Q: The target is a glycolipid-binding domain-containing protein: MKQRNILWKGTGDYCTLENCMVTMGERVNTVSAIVLGVIDNVPFRVNYILHADAKWRTTSFEVSYQLHNNLHKVNYSIDPKGNWTNKGIQYPLYCECAAVDISVTPFTNTLAVKSLELKAGESKTITVLYIDVVEHQTSVQTQTYTRLNENTYRFETADKSFTADIIFDDEGLVVNYPQLFERVYCG

The starting antibody Fv is: VH: EVQLLESGGGLVQPGGSLRLSCAASGITSISSRSMYWVRQAPGKGLEWIGSIQGNPKGFTYYADSAKGRFTISRDNSKNTLYLQMNSLRAEDTAVYYCARRHYDLYNAFDLWGQGTLVTVSS VL: DIQMTQSPSSLSASVGDRVTITCQASESIDDDNLAWYQQKPGKAPKLLIYRADDLFSGVPSRFSGSGSGTDFTLTISSLQPEDFATYYCQQAPSYTNVPYTFGGGTKVEIK

Folding the sequences together gives this model.
Amino acid sequence: MKQRNILWKGTGDYCTLENCMVTMGERVNTVSAIVLGVIDNVPFRVNYILHADAKWRTTSFEVSYQLHNNLHKVNYSIDPKGNWTNKGIQYPLYCECAAVDISVTPFTNTLAVKSLELKAGESKTITVLYIDVVEHQTSVQTQTYTRLNENTYRFETADKSFTADIIFDDEGLVVNYPQLFERVYCG
Amino acid sequence: EVQLLESGGGLVQPGGSLRLSCAASGITSISSRSMYWVRQAPGKGLEWIGSIQGNPKGFTYYADSAKGRFTISRDNSKNTLYLQMNSLRAEDTAVYYCARRHYDLYNAFDLWGQGTLVTVSS
Amino acid sequence: DIQMTQSPSSLSASVGDRVTITCQASESIDDDNLAWYQQKPGKAPKLLIYRADDLFSGVPSRFSGSGSGTDFTLTISSLQPEDFATYYCQQAPSYTNVPYTFGGGTKVEIK
Repeated sequence: MKQRNILWKGTGDYCTLENCMVTMGERVNTVSAIVLGVIDNVPFRVNYILHADAKWRTTSFEVSYQLHNNLHKVNYSIDPKGNWTNKGIQYPLYCECAAVDISVTPFTNTLAVKSLELKAGESKTITVLYIDVVEHQTSVQTQTYTRLNENTYRFETADKSFTADIIFDDEGLVVNYPQLFERVYCG
Repeated sequence: EVQLLESGGGLVQPGGSLRLSCAASGITSISSRSMYWVRQAPGKGLEWIGSIQGNPKGFTYYADSAKGRFTISRDNSKNTLYLQMNSLRAEDTAVYYCARRHYDLYNAFDLWGQGTLVTVSS
Repeated sequence: DIQMTQSPSSLSASVGDRVTITCQASESIDDDNLAWYQQKPGKAPKLLIYRADDLFSGVPSRFSGSGSGTDFTLTISSLQPEDFATYYCQQAPSYTNVPYTFGGGTKVEIK
């Protein structure tokens, strides 16, 4: 069992700091994190916990966040067949989602990189459940990852209106997300 | 005080193109806000036509009436939202409003521009 | 898509009257995502009510909202001269594959 503690700071429009703990086991990977941020002089905080299997496929997650006086929670369980459930209710529209993408952290980019297992030069398009914690909205989005070299993956939105060449370490953890996040600690 | 001001409306032939602008003024940057386009045909009700999300990924969403013909974008350095309208039809004749959602008001639009008239006529 | 049906499409009323406008969604919606707007001729809409029953800042207390699920109501308890306008309900998605939709509007006219 191996543990990593990563701190990222936001370098874009959101002033954020994240403390992310990753515990890597043989059968289960667990991620627990806190993100503190501010937008338009309104502070927010986000807690997330995520479980993934040995192949880094998400099996459950919960995102809890507070905006002003309101606490919000988004949580799902995902079975091996890709069925998404919450409180016994099935969400068939999410069955094509290979991962979750949480708006205020680069960690969920690691989920894509680890699960896709791209070779150099290879591209794949995936569908994700995008959770926008600042806007309090959820969407199904498609994203394309291209492995440019050993450490660098190009992320593109479906219409290519946003593109970033994200630098990962050899464990698949984000080092630099240009214009959005910078790693300030890993141990 | 935050204000939204649309411009770029006018008379255009069917099949033509037009780009609308929505300039934001005041202390609020549009880069941190979802922004919306809503139109109103003469004597008719309100129709949401699309939105752009308030982060650098800038996800866009469109009504079926707009998909494939309209494109929402923004230029954060100019604090300006755009609506590019292509393949215009007579039924696109409307006043076009830009609007903002404040997350404290959930999904309600608390700030609207004055509107700009687009007339599509042969 | 969620359709919003407003009733009535128009009404005539006198100052001091109680006015009730209804909005029906084609399927159950989260009441956090229901809003009401007032629009006067030649003007942009103004927000009145959000979250089905929360009064927007600066809106007179004679306006109120109620309802849940599929059935929502805007009430003006004592109509004033400045309240002659068109009123719209709006639902908005918290889940992205559902577009924003407005009701067809209710025109409140002087009798």

A: Every structure and outcome here comes from computational prediction, with nothing measured in a lab.

Q: Numbering each chain sequentially, can the heavy-chain N107L mutant out-bind the starting design?

A: No, it is predicted to tie. In CDR-H3, the asparagine only grazes target Q137, and leucine only grazes target E135 and H136. Neither engages firmly, which may be why trading a polar side chain for a greasy one matters little. The starting design remains the running best.

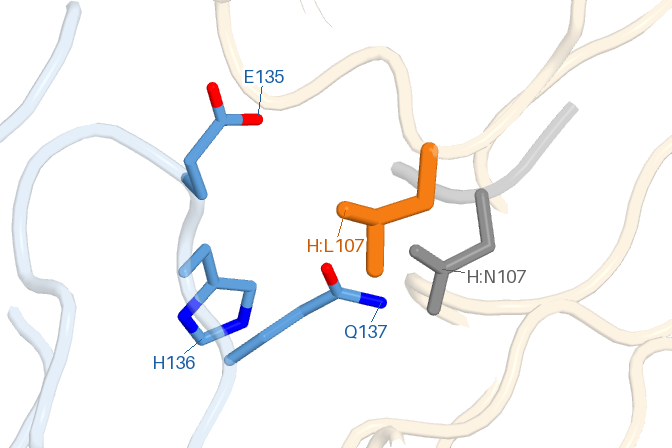
Heavy-chain N107L beside target E135, H136 and Q137, with the old side chain gray, the new one orange and target residues blue. Only one of the repeated predictions is pictured each time, with dashes for its possible hydrogen bonds; the discussion ignores those that don't recur across predictions.

Q: Does heavy-chain G58P/R101K weaken binding?

A: Yes, in the prediction it does. Proline in CDR-H2 rests against target F162, where glycine had no lasting contact. Lysine in CDR-H3 keeps arginine's packing, salt bridge and backbone hydrogen bond with target E135. However, hydrogen bonds from heavy-chain S34 to target E135 and from light-chain T96 to target T138 disappear. A stiffer loop or a shorter cation could be responsible.

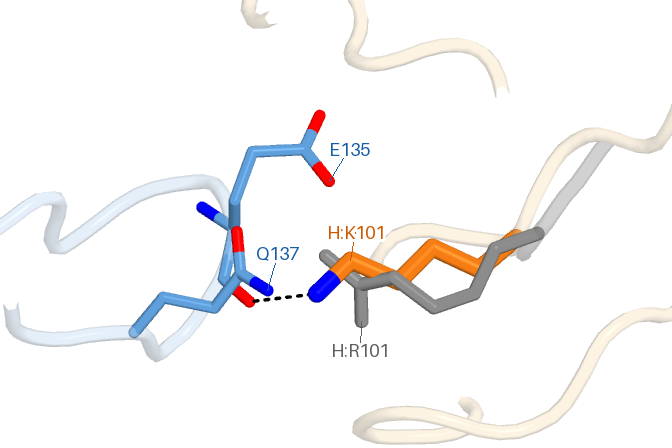
Heavy-chain R101K beside target E135 and Q137.

Q: How should heavy-chain Y106D/N107Y rank against the running best?

A: About level in predicted binding. Aspartate at 106 gives up tyrosine's hydrogen bond to target N70. The new tyrosine at 107 does more than asparagine, lying against target H136 and Q137 and hydrogen bonding to the H136 backbone. A loss and a gain may be cancelling, and the pair is not kept.

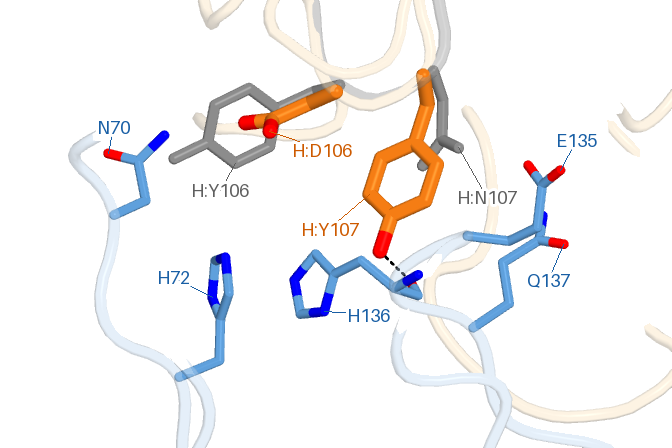
Heavy-chain Y106D/N107Y with target N70, H72, H136 and Q137.

Q: Gain, loss or no change from heavy-chain K57E?

A: A predicted gain. This CDR-H2 lysine forms a salt bridge with target D101 and leans on target F155 and F162. Glutamate keeps both aromatic contacts and adds target T157, but puts a negative charge near D101. That would normally be unfavorable, so the contacts do not readily explain the gain. This mutant becomes the running best.

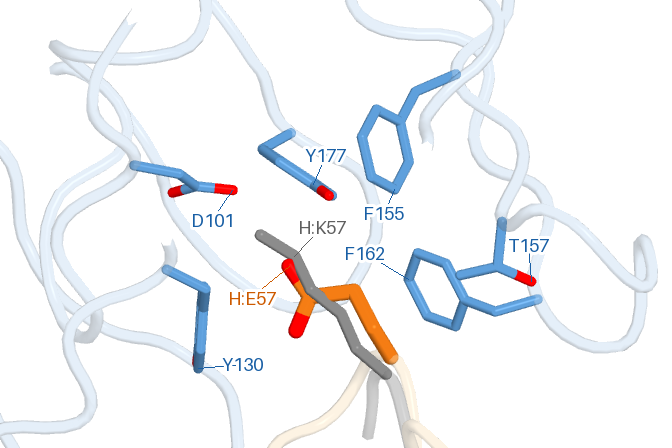
Heavy-chain K57E among target D101, F155, T157 and F162.

Q: Can heavy-chain G54L/R101Y out-bind the running best?

A: No, it is predicted to fall far short. In the running best, G54 in CDR-H2 skims target Y14 and E135, while R101 pairs with the charge of E135 and hydrogen bonds to target Q137. The mutant cannot be placed reliably on the target, so crowding by leucine and loss of the charge pair are only possible causes.

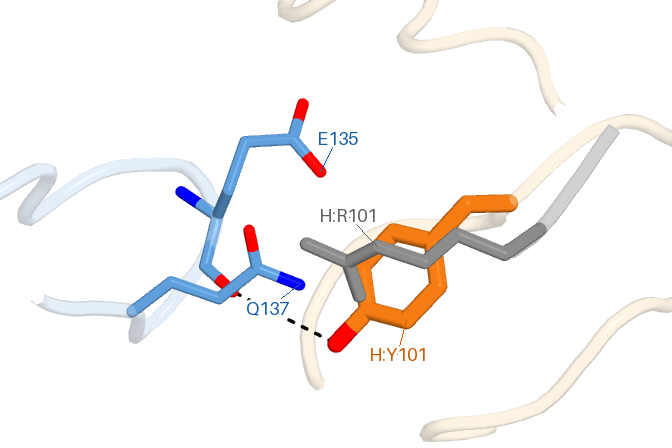
Heavy-chain R101Y with target E135 and Q137.

Q: Does heavy-chain E57H weaken binding?

A: Yes, it is expected to. Histidine keeps glutamate's packing against target F155, T157 and F162, removes the like charge near target D101, and adds packing and a hydrogen bond with target Y130. Those local changes do not explain a loss. Other contacts come and go, with heavy-chain N55 leaving target Y130, for example. E57 stays.

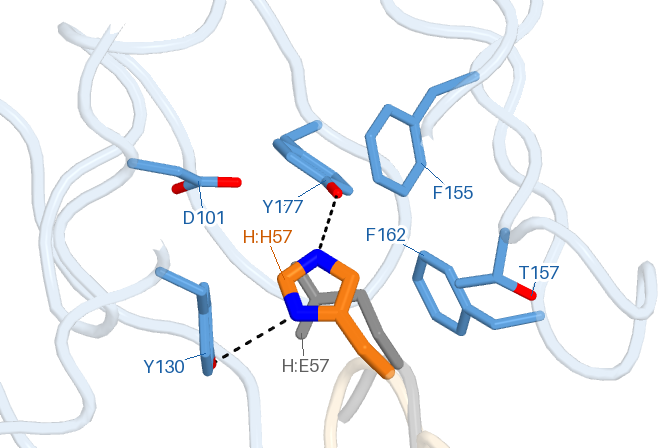
Heavy-chain E57H among target D101, Y130, F155 and F162.

Q: Where does heavy-chain N55D/T60V rank against the running best?

A: Far below it in predicted binding. Of these CDR-H2 residues, N55 lies against target Y130 and T60 just reaches target D159. No dependable binding arrangement emerges for the mutant. An added negative charge may sit poorly near target D132, but the valine could also contribute.

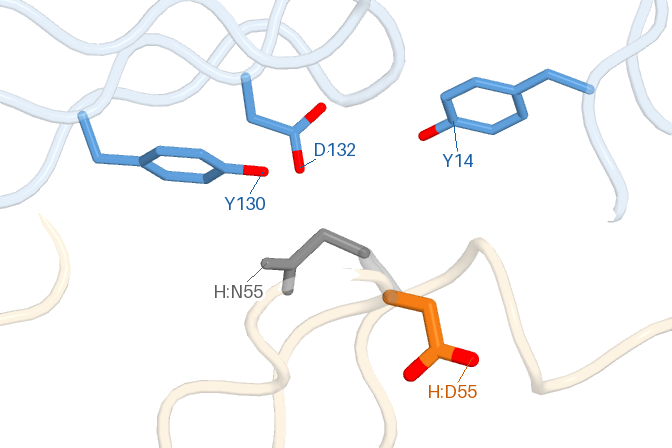
Heavy-chain N55D near target Y14, Y130 and D132.

Q: Is heavy-chain Y36W/N107E a gain, a loss or no change?

A: A large predicted loss. Both original residues lightly touch target Q137. Tryptophan in CDR-H1 makes no lasting contact, while glutamate gains a hydrogen bond to Q137. Meanwhile, light-chain T96 loses its packing against Q137 and its backbone pairing with target T138. Disturbing that pairing may cost more than the new bond supplies.

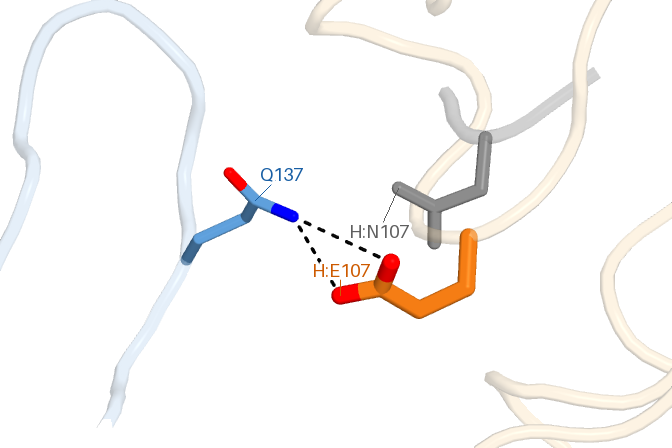
Heavy-chain N107E beside target Q137.

Q: Can heavy-chain E57A/light-chain S94N out-bind the running best?

A: No, its computed binding is far weaker. Beforehand, heavy-chain E57 rests on target F155, T157 and F162, and S94 in CDR-L3 pairs backbone to backbone with target T138. The mutant's position on the target is uncertain. Alanine may be too small for the aromatic patch, or asparagine may reshape the light-chain loop.

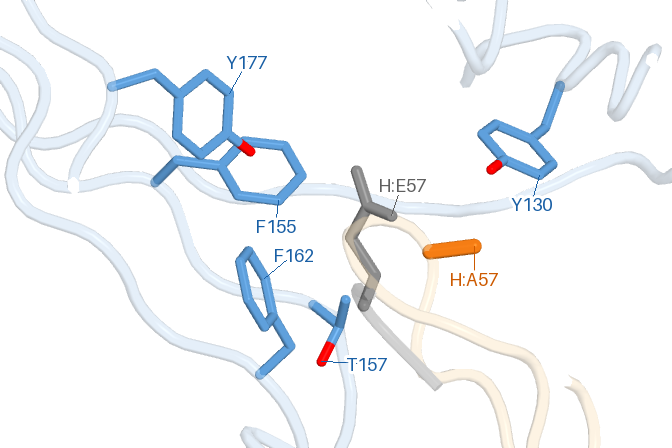
Heavy-chain E57A among target F155, T157 and F162.

Q: Does light-chain Y95R weaken binding?

A: Yes, according to the prediction. This CDR-L3 tyrosine spreads across target L93 and Y94 in a helix and target T138, S139 and V140 in a strand. Arginine only brushes Y94 and T138. A flexible, charged side chain seems a poor match for this partly hydrophobic surface.

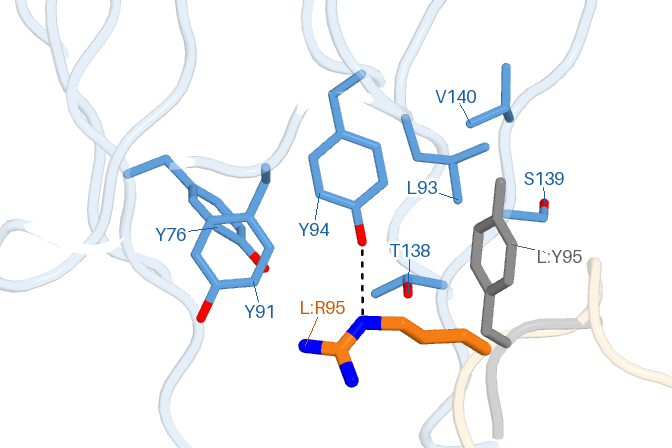
Light-chain Y95R with target L93, Y94, T138, S139 and V140.

Q: How does heavy-chain D104N rank against the running best?

A: Below it in modelled binding. The CDR-H3 aspartate sits against target H68, and asparagine keeps that contact while adding a hydrogen bond to it. The contacts therefore do not account for the drop. Since the two side chains are so close in shape, the negative charge may be what matters.

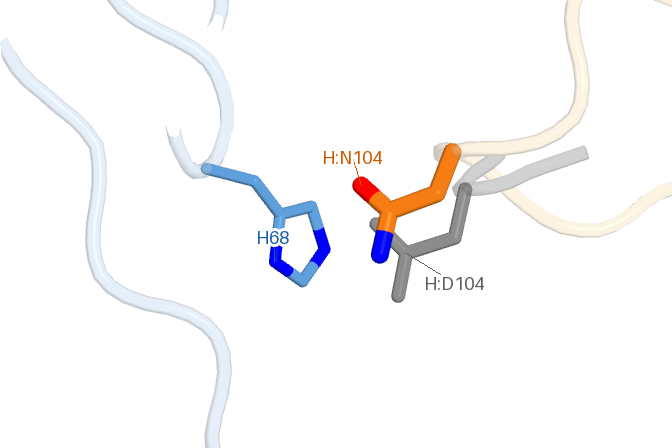
Heavy-chain D104N beside target H68.

Q: Gain, loss or no change from heavy-chain Y36F/F59M?

A: A large computed loss. The F59 ring in CDR-H2 covers target Y130, Q141 and T157, whereas methionine retains only T157. Phenylalanine at 36 loses tyrosine's faint contact with target Q137. Losing a flat ring against the target's strands is a plausible cause, though the missing hydroxyl at 36 cannot be excluded.

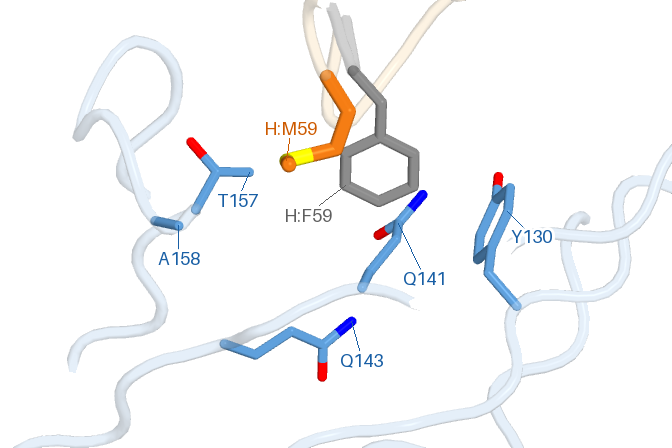
Heavy-chain F59M with target Y130, Q141 and T157.

Q: Can heavy-chain F59S/R101N out-bind the running best?

A: No, it is predicted to fall far behind. The mutations remove both the ring that covers target Y130, Q141 and T157 and the cation that pairs with target E135. Short, neutral polar side chains probably replace neither, but there is no trustworthy bound structure from which to read new contacts.

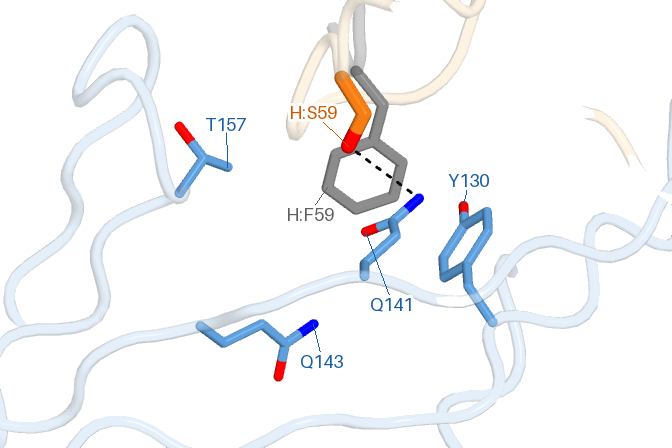
Heavy-chain F59S with target Y130, Q141 and T157.

Q: Does heavy-chain F59Y/light-chain Y95P weaken binding?

A: No, predicted binding looks about the same. Tyrosine at heavy-chain 59 keeps phenylalanine's packing and adds a hydrogen bond to target Q143. Proline at light-chain 95 gives up the broad contact with target L93, Y94, S139 and V140, but stays against target T138 and pairs with its backbone. These effects may offset each other, and the running best is unchanged.

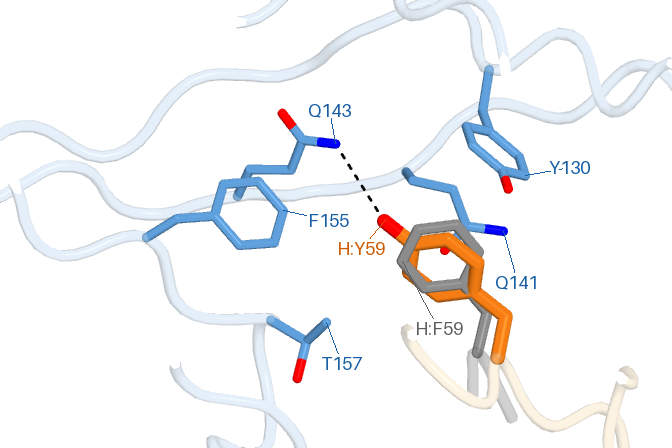
Heavy-chain F59Y with target Y130, Q141, Q143 and T157.

Q: How should heavy-chain F59Y/light-chain T96D rank against the running best?

A: Below it, by prediction. Tyrosine again keeps the ring contacts and reaches target Q143. Aspartate in CDR-L3 preserves threonine's backbone pairing with target T138, but loses a further hydrogen bond to that backbone and shifts from target Q137 to L93. Light-chain Y95 also slips off target Y94. That makes T96D the likelier cause, although it is not tested alone.

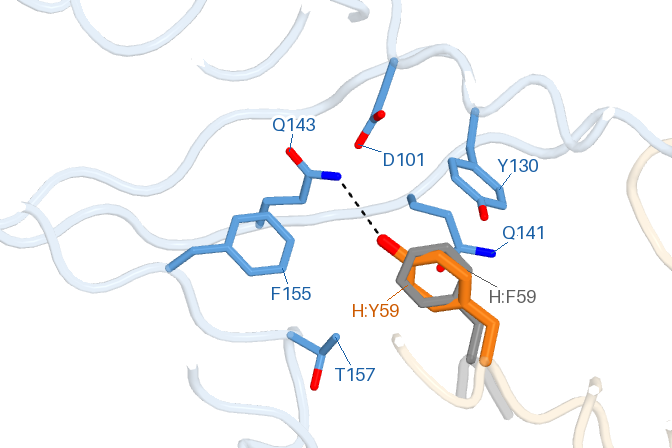
Heavy-chain F59Y among target D101, Y130, Q141, Q143 and T157.

Q: Is heavy-chain E57Y/N107Y a gain, a loss or no change?

A: A gain in predicted binding. Tyrosine at 57 replaces the like charge near target D101 with a hydrogen bond, and adds target Y130 to its contacts with F155, T157 and F162. A ring with a polar tip appears to suit this aromatic patch. At 107, asparagine's glancing contact gives way to packing against target H136 and Q137 and a hydrogen bond to the H136 backbone. Either mutation or both may drive the gain, and both enter the running best.

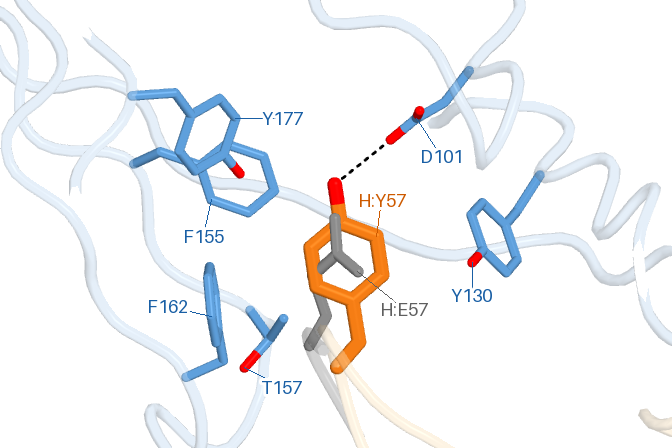
Heavy-chain E57Y among target D101, Y130, F155, T157 and F162.

Q: Can heavy-chain N55G/F59Y out-bind this running best?

A: Yes, it is predicted to. Glycine gives up asparagine's hydrogen bonds with target D13 and Y14, keeping only a light touch on Y14. Tyrosine at 59 retains the ring packing and adds the bond to target Q143. Heavy-chain Y57 gains a backbone hydrogen bond to target S161, while heavy-chain S34 loses one to target E135. Glycine may let CDR-H2 settle more comfortably, but the credit belongs to the pair, and both are kept.

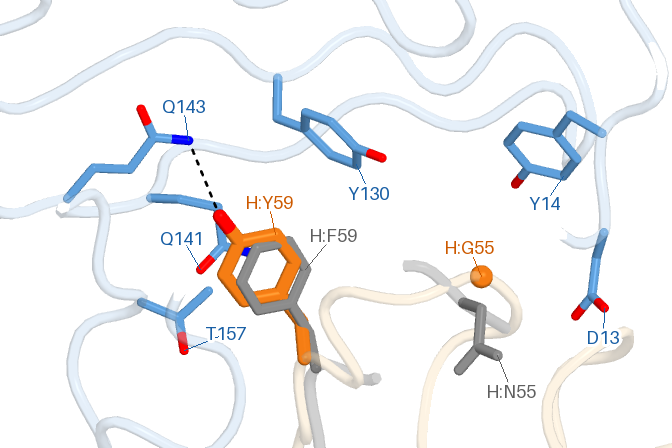
Heavy-chain N55G/F59Y with target D13, Y14, Y130, Q141 and Q143.

Q: Which design comes out best overall?

A: The one carrying heavy-chain N55G/K57Y/F59Y/N107Y, which has a confidently modelled interface and is predicted to bind far better than the start. Its sequence is: VH: EVQLLESGGGLVQPGGSLRLSCAASGITSISSRSMYWVRQAPGKGLEWIGSIQGGPYGYTYYADSAKGRFTISRDNSKNTLYLQMNSLRAEDTAVYYCARRHYDLYYAFDLWGQGTLVTVSS VL: DIQMTQSPSSLSASVGDRVTITCQASESIDDDNLAWYQQKPGKAPKLLIYRADDLFSGVPSRFSGSGSGTDFTLTISSLQPEDFATYYCQQAPSYTNVPYTFGGGTKVEIK

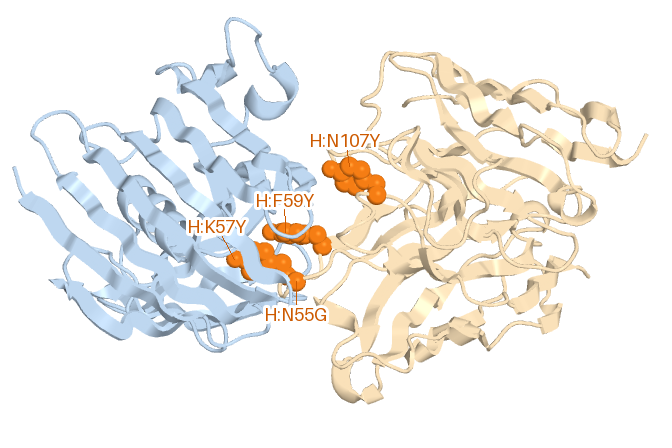
The final complex, with the target pale blue, the binder pale orange and heavy-chain N55G/K57Y/F59Y/N107Y as orange spheres.

Q: What does this target want from a binder?

A: The predictions favor rings that can both pack and hydrogen bond. In the final design, heavy-chain Y57 lies against target Y130, F155, T157 and F162 and bonds to Y177. Heavy-chain Y59 covers target Y130, Q141 and T157 and bonds to Q143, while heavy-chain Y107 engages target H136 and Q137. These tyrosines and heavy-chain G55 arrive in pairs, so their individual contributions remain uncertain.

Around them, the predictions favor keeping arginine at heavy-chain 101 for target E135 and aspartate at heavy-chain 104 for target H68. Light-chain S94 and T96 pair with the backbone of target T138, and light-chain Y95 covers the neighboring hydrophobic surface, though proline is tolerated there alongside heavy-chain F59Y.

The single mutations to avoid are heavy-chain E57H, heavy-chain D104N and light-chain Y95R. Pairs that replace heavy-chain R101 or Y36, remove the ring at heavy-chain 59, shrink heavy-chain 57 to alanine, or put aspartate at heavy-chain 55 or light-chain 96 are also disfavored. An extra hydrogen bond or salt bridge alone does not ensure a predicted gain. The favored design combines such bonds with broad aromatic packing and intact backbone pairing.